Scientist: A lone tryptophan sits on a strand in the binding site of our target, a PepSY domain-containing protein from Methanothrix. The binder is an antibody Fv, numbered sequentially along each chain.

Target: MDAKGAAMAAKKYFQDTKSIIKFIFETISVKRDGDNWEVICLVQDLFEDAGKEFKVIVDSEGAILDVERLSQIPC

Starting design: VH: QVQLVQSGAEVKKPGASVKVSCKASGYTDYFQLMHWVRQAPGQGLEWMGYISIIDDAAKYNEKFKGKATMTSDTSASTAYMELSSLRSDDTAVYYCARLPQHSRDGAYWGQGTTVTVSS VL: DIVMTQSPSTLSASVGDRVTITCKASQSISSYLAWYQQKPGKAPKLLISDASKLQSGVPSRFSGSGSGTEFTLTISSLQPDDFATYFCQQYYSLLTTFGQGTKLEIK

Predicted structure:
């Protein structure tokens, strides 16, 4: 799995959740984390002026190991 | 570490367009927002916007909407910025940069691309 | 937009001086502020992030402080290499903005 694959896995996680009906997804950064990937992303509801920042840990197979809400970033 | 290499200087006439490239190298498995910043002669730094190279999604400073178009090529780790309908006051150095972010520290700047617009 | 206002616009100083440059934000930016040094013909160089975090390879005579709306960059003992233009940048918002710059000149 490469950096783009890890970002797409994180995006799919948010697409599949019940907490977000319509949203904007932006990949902020992707970094190796041992055998895993650390994805920092922004998830913004279309009617809000700020996005929620998340750290998502993705394994080499594309499975989501962890999702941590970080800060809220004004857009 | 990460290096940002921009395309060479350009001289253009008013009304023309120009496309500047910015290639990221080094740790090519890393993904970052690519910012564009301009600096007119003798002036300060002016943020133009950013693009996500993976998502090909851009956010613009309102001042540059309609003037600048940002695109990317993920497979080449390259960001592009096209400036349209050039005027003499578009003469500047244009930088691509990775800038500090809430959850990511550090900055990397391209060497700058000088765009000169003259009759 | 979050407006970043630097003062002074130009600062004249001698080698060995202690100098302070200020940056004020039009609204609270928490500690999401960076300081850059730029020399003619060169790209900016990041000195400090997170208001006070000194970047690797930057001399310890540089320090930053502040939070909220008011921030300072201090050079404790000015060296010849420090004559340059300095910019602050807020990255609290994704719509990042720079201060107008402070030119530090030899007296």
């Amino acid at each position: 799995m490469d950096a783009k694959g890890a970002a797409m896995a994180a995006k799919k996680y948010f697409q599949d959740t019940k907490s977000i009906i319509k949203f904007i997804f932006e990949t902020i950064s992707v970094k190796r984390d041992g055998d895993n990937w650390e994805v920092i992303c922004l998830v913004q509801d279309l009617f809000e002026d700020a996005g929620k920042e998340f750290k998502v840990i993705v394994d080499s197979e594309g499975a989501i190991l962890d999702v941590e809400r970080l800060s809220q970033i004004p857009c | 570490q990460v290096q940002l290499v921009q395309s060479g200087a350009e001289v253009k006439k008013p009304g023309a367009s120009v496309k500047v490239s910015c290639k990221a190298s080094g740790y090519t498995d890393y993904f970052q927002l690519m910012h564009w910043v301009r600096q007119a002669p003798g002036q300060g730094l002016e943020w133009m916007g950013y693009i996500s190279i993976i998502d090909d999604a851009a956010k613009y400073n309102e001042k540059f909407k309609g003037k600048a178009t940002m695109t990317s090529d993920t497979s080449a780790s390259t960001a592009y910025m096209e400036l349209s309908s050039l005027r003499s006051d578009d003469t500047a150095v244009y930088y691509c940069a990775r800038l500090p972010q809430h959850s990511r520290d550090g900055a990397y700047w391209g060497q700058g691309t000088t765009v000169t617009v003259s009759s | 937009d979050i407006v970043m206002t630097q003062s002074p616009s130009t600062l004249s100083a001698s080698v060995g001086d202690r100098v302070t440059i200020t940056c004020k934000a039009s609204q609270s930016i928490s500690s999401y502020l960076a300081w850059y040094q730029q020399k003619p013909g060169k790209a900016p160089k990041l000195l400090i992030s997170d208001a006070s975090k000194l970047q690797s390879g930057v001399p310890s005579r540089f320090s930053g402080s502040g939070s909220g709306t008011e921030f300072t960059l201090t050079i404790s003992s000015l060296q010849p290499d420090d004559f340059a233009t300095y910019f602050c940048q807020q990255y609290y918002s994704l719509l990042t903005t720079f201060g107008q710059g402070t030119k530090l000149e030899i007296k």

Colleague: Every structure and outcome here is computed, and none is an experimental measurement. Each variant is built on the running best and compared with it.

Scientist: Does light-chain S93R make this a better binder?

Colleague: No, it is predicted to be far worse. Ser93, in CDR-L3, hydrogen-bonds to the backbone of target Pro74. With arginine there is no reliable pose, so I can only infer that the long side chain fits poorly so near the target's backbone. Serine stays.

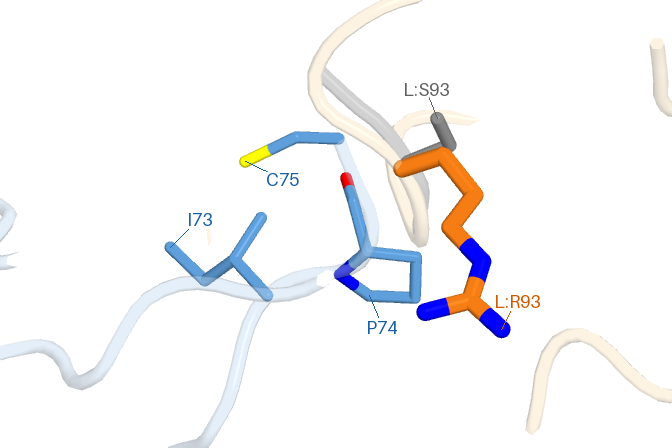
Light-chain S93R is overlaid on the earlier pose beside target Ile73, Pro74 and Cys75, with the old side chain gray, the new one orange and target residues blue. These views use one predicted model apiece and draw its polar contacts as dashes; the description keeps to bonds found in a majority of the models.

Scientist: If the running best acquires heavy-chain I53P, which way does binding move?

Colleague: Upward, the predictions say, so this becomes the running best. Neither isoleucine nor proline keeps steady contact with the target from this CDR-H2 position, and neighboring heavy-chain Ile54 stops resting against target Ala7. The contacts don't explain the gain, though proline may hold the loop in a useful shape.

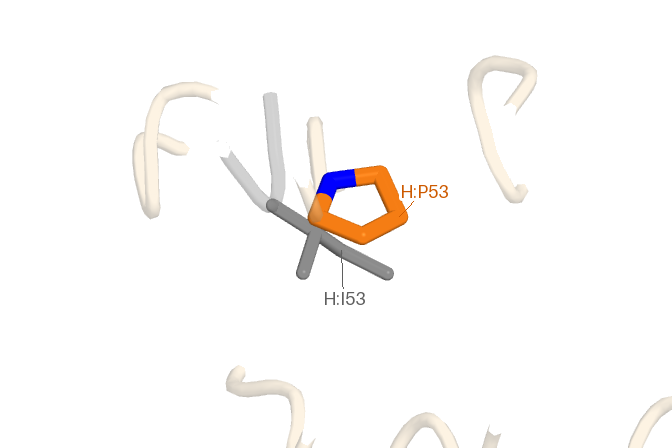
Heavy-chain I53P is shown with no target residue close enough to draw.

Scientist: With light-chain Y32D, would the complex be more or less stable?

Colleague: Far less stable, as modelled. Tyr32, in CDR-L1, only grazes target Ser71, yet the aspartate variant cannot be placed with confidence. So slight a contact hardly explains that. The ring may support nearby loops, or a negative charge may be unwelcome here.

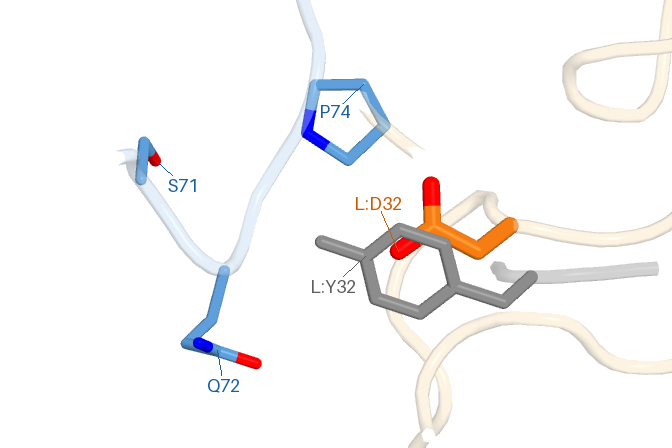
Light-chain Y32D appears with target Ser71, Gln72 and Pro74.

Scientist: Would dropping heavy-chain D29Y from the panel mean missing a better binder?

Colleague: No, predicted binding declines sharply. Asp29, in CDR-H1, lightly touches target Val30, Lys31, Arg32 and that lone tryptophan, Trp37. Tyrosine leaves the pose uncertain, perhaps because a bulky ring cannot fit where the short acid sits.

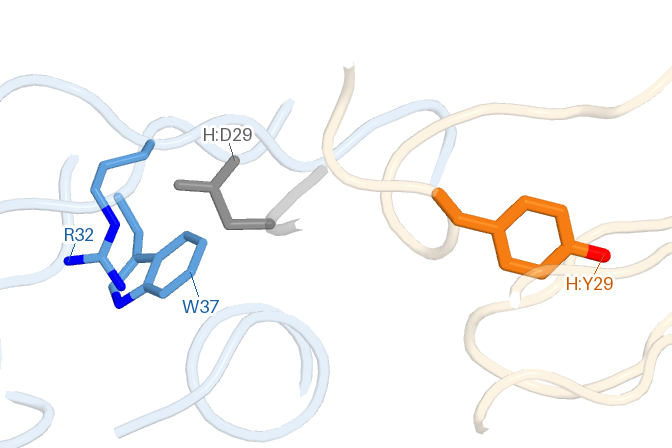
Heavy-chain D29Y is overlaid on the earlier pose beside target Arg32 and Trp37.

Scientist: Does heavy-chain Y50T improve the binder?

Colleague: No, the computed result is far worse. Tyr50, in CDR-H2, lies against target Glu26 and hydrogen-bonds to it. The threonine variant has no dependable pose. Threonine also carries a hydroxyl, but it probably lacks the reach for that bond, and it offers no ring to pack with.

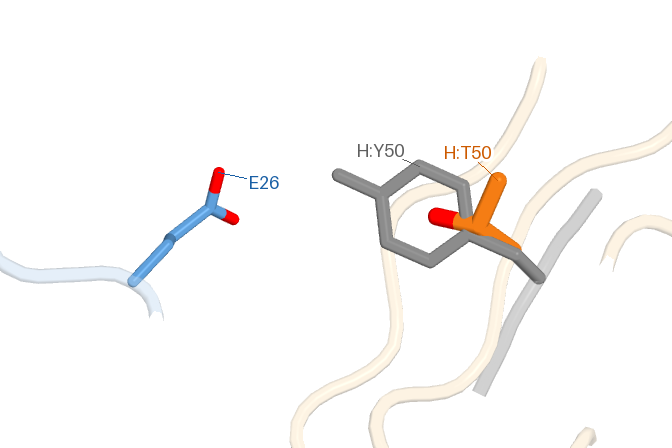
Heavy-chain Y50T appears with target Glu26.

Scientist: Suppose the running best takes on heavy-chain Y30L. Where does binding go?

Colleague: Upward, by prediction, and the replacement is carried forward. Tyr30, in CDR-H1, only brushes target Val30 and Lys31, whereas leucine packs against Lys31, plausibly along the hydrocarbon part of its side chain. Elsewhere, target Lys4 gains a salt bridge with heavy-chain Asp56 and packing from heavy-chain framework residue Thr74. In exchange, heavy-chain Gln32 leaves target Ser29, and heavy-chain Leu33 and Ser52 lose hydrogen bonds to the backbones of target Ile28 and Thr27, respectively. The gain may owe something to this wider rearrangement.

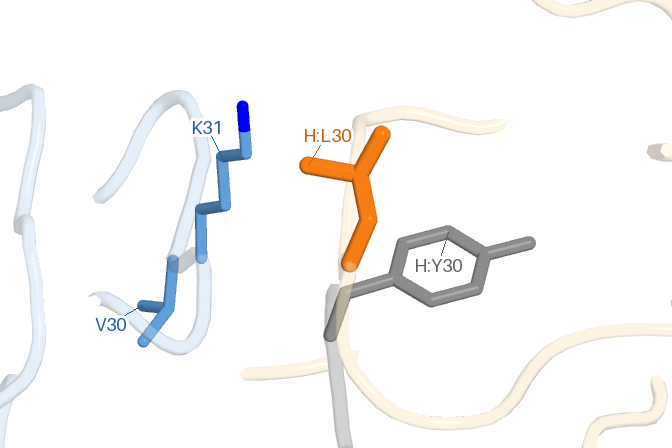
Heavy-chain Y30L appears with target Val30 and Lys31.

Scientist: If heavy-chain F31Y goes in, is the complex more or less stable?

Colleague: About equally stable in the model, so phenylalanine stays. Both residues, in CDR-H1, pack against target Ala3 and form a backbone-to-backbone hydrogen bond with target Val30. Tyrosine adds packing on Val30 to no evident benefit, which suggests that the shared ring and backbone do the work.

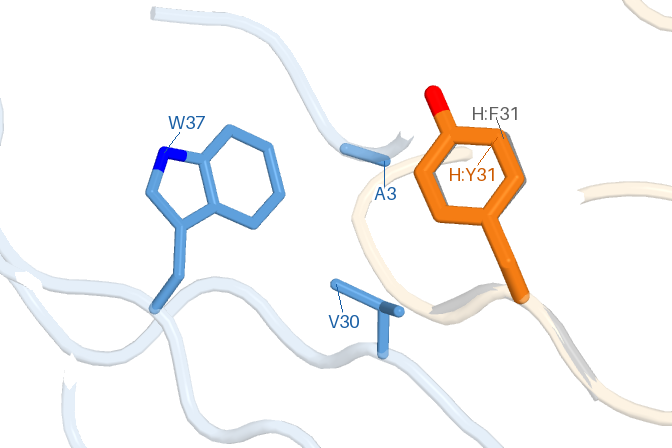
Heavy-chain F31Y appears with target Ala3, Val30 and Trp37.

Scientist: Would I miss a better binder by leaving out heavy-chain L30D?

Colleague: Yes, it is predicted to bind better and becomes the running best. Aspartate packs against target Lys31 as leucine does. Its negative charge may suit that lysine, although no salt bridge appears between them. Meanwhile heavy-chain Ser52 regains its bond to the backbone of target Thr27, and heavy-chain Arg104 loses its salt bridge with target Glu38, so no single contact clearly accounts for the gain.

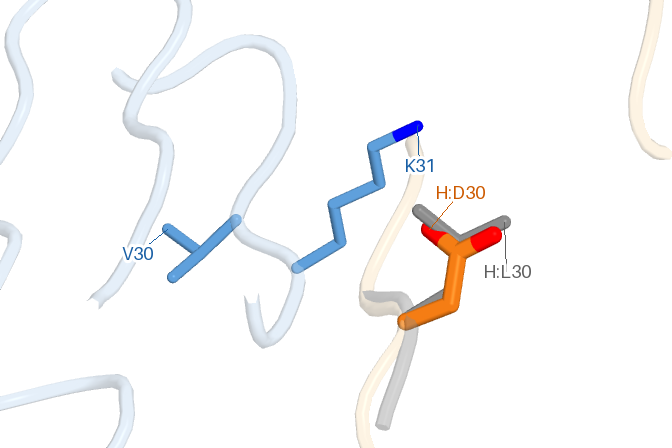
Heavy-chain L30D appears with target Val30 and Lys31.

Scientist: Is the binder any better with heavy-chain S103L?

Colleague: No, it is expected to be far worse. Ser103, in CDR-H3, hydrogen-bonds to target Glu53, while leucine merely skims target Ile40, Lys55 and Leu70. Heavy-chain His102 picks up Glu53, and heavy-chain Asp30 bonds to the backbone of target Arg32. However, heavy-chain Asp29 loses its backbone bond and packing with Arg32, and heavy-chain Ser52 lets go of target Thr27. A larger, nonpolar side chain seems to unsettle contacts well beyond its own loop.

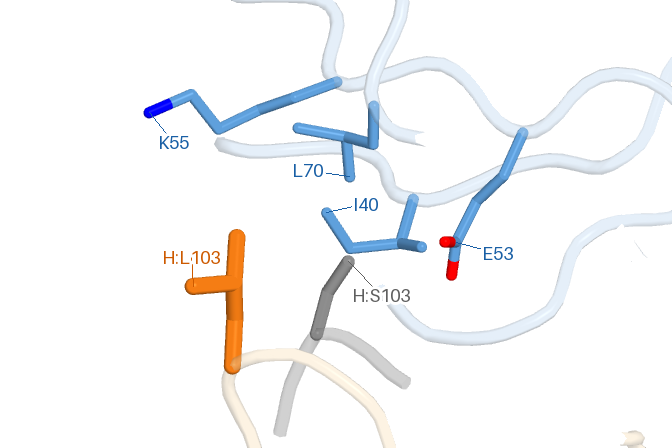
Heavy-chain S103L appears with target Ile40, Glu53, Lys55 and Leu70.

Scientist: Which direction would binding take with heavy-chain D30P?

Colleague: Steeply downward, according to the prediction. Asp30 rests against target Lys31, and the proline variant gives no trustworthy pose. The flanking heavy-chain residues, Asp29 and Phe31, both bond backbone to backbone with the target, so proline's ring may prevent the shape that pairing needs.

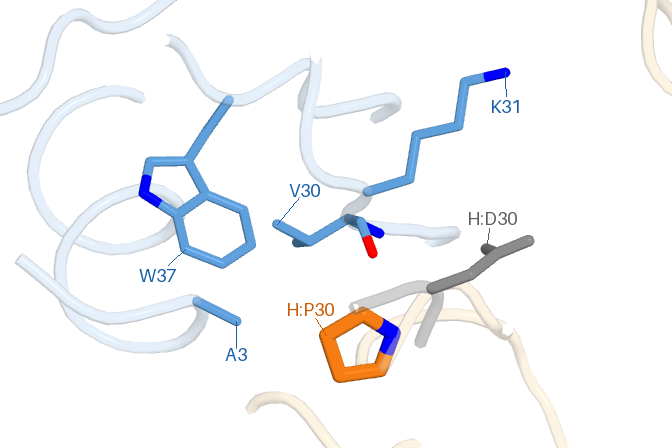
Heavy-chain D30P is overlaid on the earlier pose beside target Ala3, Val30, Lys31 and Trp37.

Scientist: Would heavy-chain H102R leave the complex more or less stable?

Colleague: Much less stable, as computed. Like histidine, arginine at this CDR-H3 position hydrogen-bonds to target Ser71 and packs against target Ile73. The differences lie elsewhere: heavy-chain Asp29 loses its hold on target Arg32, and heavy-chain Asp56 its salt bridge with target Lys4, although heavy-chain Ile54 regains target Ala7. Accommodating the longer side chain may shift the whole binder.

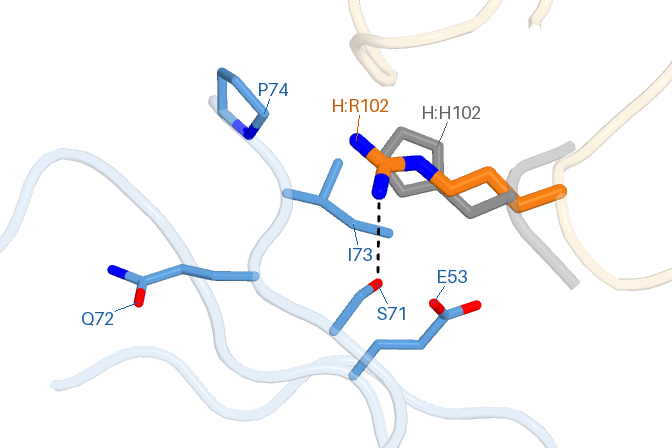
Heavy-chain H102R appears with target Glu53, Ser71, Gln72, Ile73 and Pro74.

Scientist: If I drop heavy-chain D55N, do I lose a better binder?

Colleague: No, modelled binding falls a long way. Asp55, in CDR-H2, packs against target Thr27 and hydrogen-bonds to both its backbone and its side chain. With asparagine, the binder's placement is uncertain. The two are nearly the same size, so the likely need is for the charge, or for two oxygens that accept hydrogen bonds.

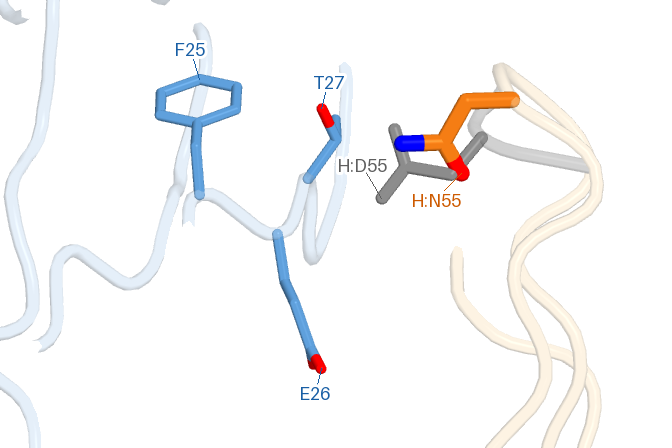
Heavy-chain D55N appears with target Phe25, Glu26 and Thr27.

Scientist: Does heavy-chain S103R make a better binder?

Colleague: No, a far worse one in the predictions. Where serine has a hydrogen bond to target Glu53, arginine forms a salt bridge with it, packs against target Ile40, Glu53 and Leu70, and bonds to target Ser71. Yet heavy-chain Asp29 and Ser52 lose their contacts with target Arg32 and Thr27, just as with leucine. I infer that extra bulk here costs more across the interface than it earns locally.

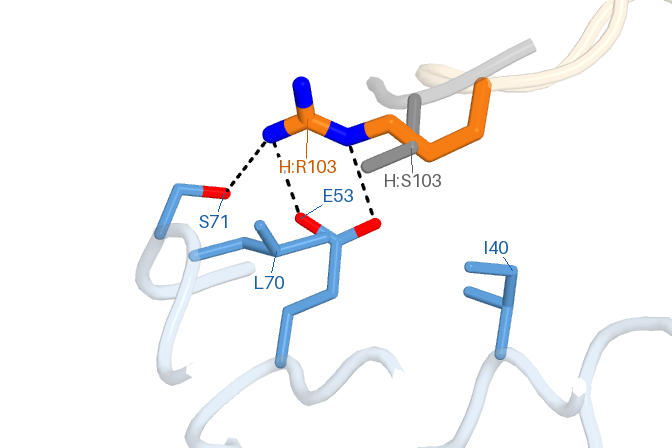
Heavy-chain S103R appears with target Ile40, Glu53, Leu70 and Ser71.

Scientist: Imagine the running best with heavy-chain I54E. How does binding move?

Colleague: It is predicted to drop sharply. Ile54, in CDR-H2, nestles between Ala3 and Lys4 on the target's helix and its strand residues Thr27 and Val30. Glutamate yields no convincing pose. Even with a lysine nearby, burying a charge among those neighbors is probably costly.

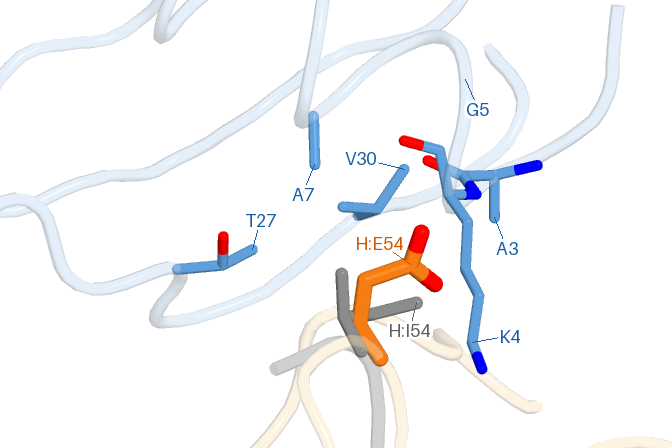
Heavy-chain I54E is overlaid on the earlier pose beside target Ala3, Lys4, Gly5, Ala7, Thr27 and Val30.

Scientist: Is the complex more or less stable with heavy-chain H102P?

Colleague: Far less stable, the model suggests. Histidine's bond to target Ser71 and packing on target Ile73 give way to faint contact with target Glu53 and Ser71. Heavy-chain Gln101 also leaves target Ile28, and heavy-chain Asp56 and Thr74 lose their contacts with target Lys4. Proline's side chain cannot hydrogen-bond, and it may bend the loop as well.

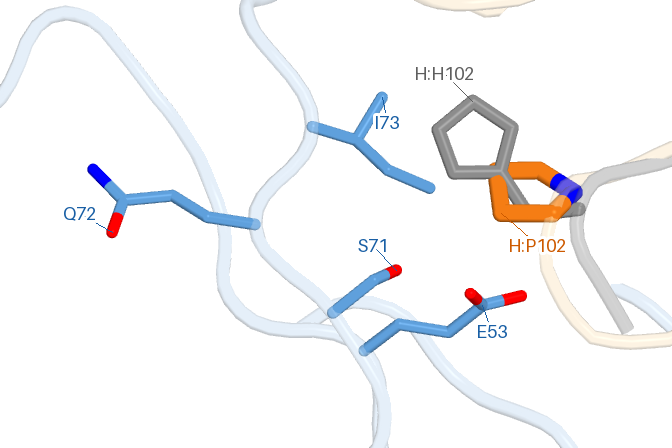
Heavy-chain H102P appears with target Glu53, Ser71, Gln72 and Ile73.

Scientist: Would a panel without heavy-chain D29F be missing a better binder?

Colleague: No, expected binding is far weaker. In the running best, Asp29 packs against target Arg32 and Trp37 and shares a backbone hydrogen bond with Arg32. Phenylalanine, like tyrosine, leaves the pose unresolved. That points to the ring's bulk or the loss of the acid, rather than to tyrosine's hydroxyl.

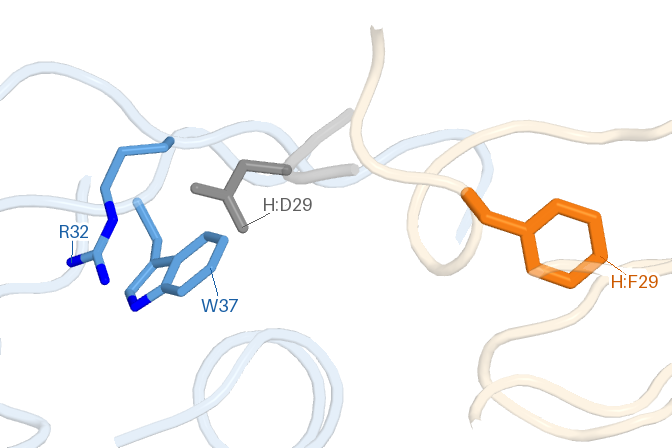
Heavy-chain D29F is overlaid on the earlier pose beside target Arg32 and Trp37.

Scientist: Which design comes out best overall?

Colleague: The one with heavy-chain Y30D/I53P, reached by way of leucine at position 30. It is predicted to bind far better than the start, and its interface is modelled with confidence.

Final design: VH: QVQLVQSGAEVKKPGASVKVSCKASGYTDDFQLMHWVRQAPGQGLEWMGYISPIDDAAKYNEKFKGKATMTSDTSASTAYMELSSLRSDDTAVYYCARLPQHSRDGAYWGQGTTVTVSS VL: DIVMTQSPSTLSASVGDRVTITCKASQSISSYLAWYQQKPGKAPKLLISDASKLQSGVPSRFSGSGSGTEFTLTISSLQPDDFATYFCQQYYSLLTTFGQGTKLEIK

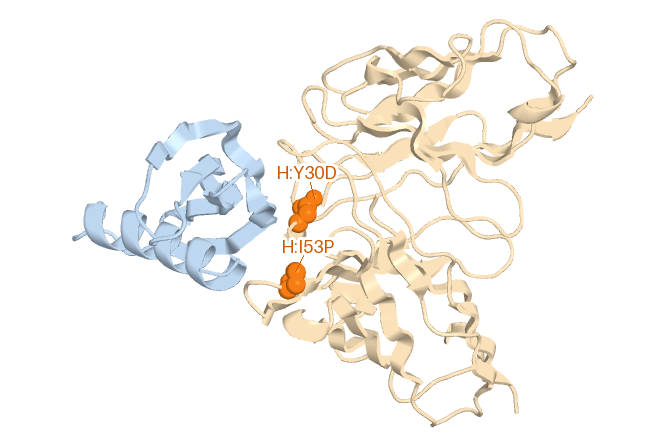
The whole final complex is shown with the target pale blue, the binder pale orange and the side chains that differ from the start as orange spheres.

Scientist: So what does this target want from a binder?

Colleague: The predictions favor backbone pairing of heavy-chain Asp29, Phe31 and Leu33 with target Arg32, Val30 and Ile28. Within that heavy-chain stretch, they prefer aspartate at 29 and 30 and accept phenylalanine or tyrosine at 31. In CDR-H2, they favor Tyr50 reaching target Glu26, proline at 53, hydrophobic Ile54 between helix and strand, and the carboxylate of Asp55 on target Thr27. In CDR-H3, they favor His102 against target Ser71 and Ile73, and small, polar Ser103 at target Glu53. Light-chain Tyr92 and Leu94 hold the target's end around Pro74, and light-chain Tyr32 and Ser93 fare better than the replacements tried.

The predictions disfavor aromatic rings at heavy-chain 29, proline at 30 or 102, glutamate at 54, a short residue at 50, an amide at 55, and long side chains at 102 or 103. They favor judging each replacement across the whole interface, because richer contacts in one loop can come with losses in another.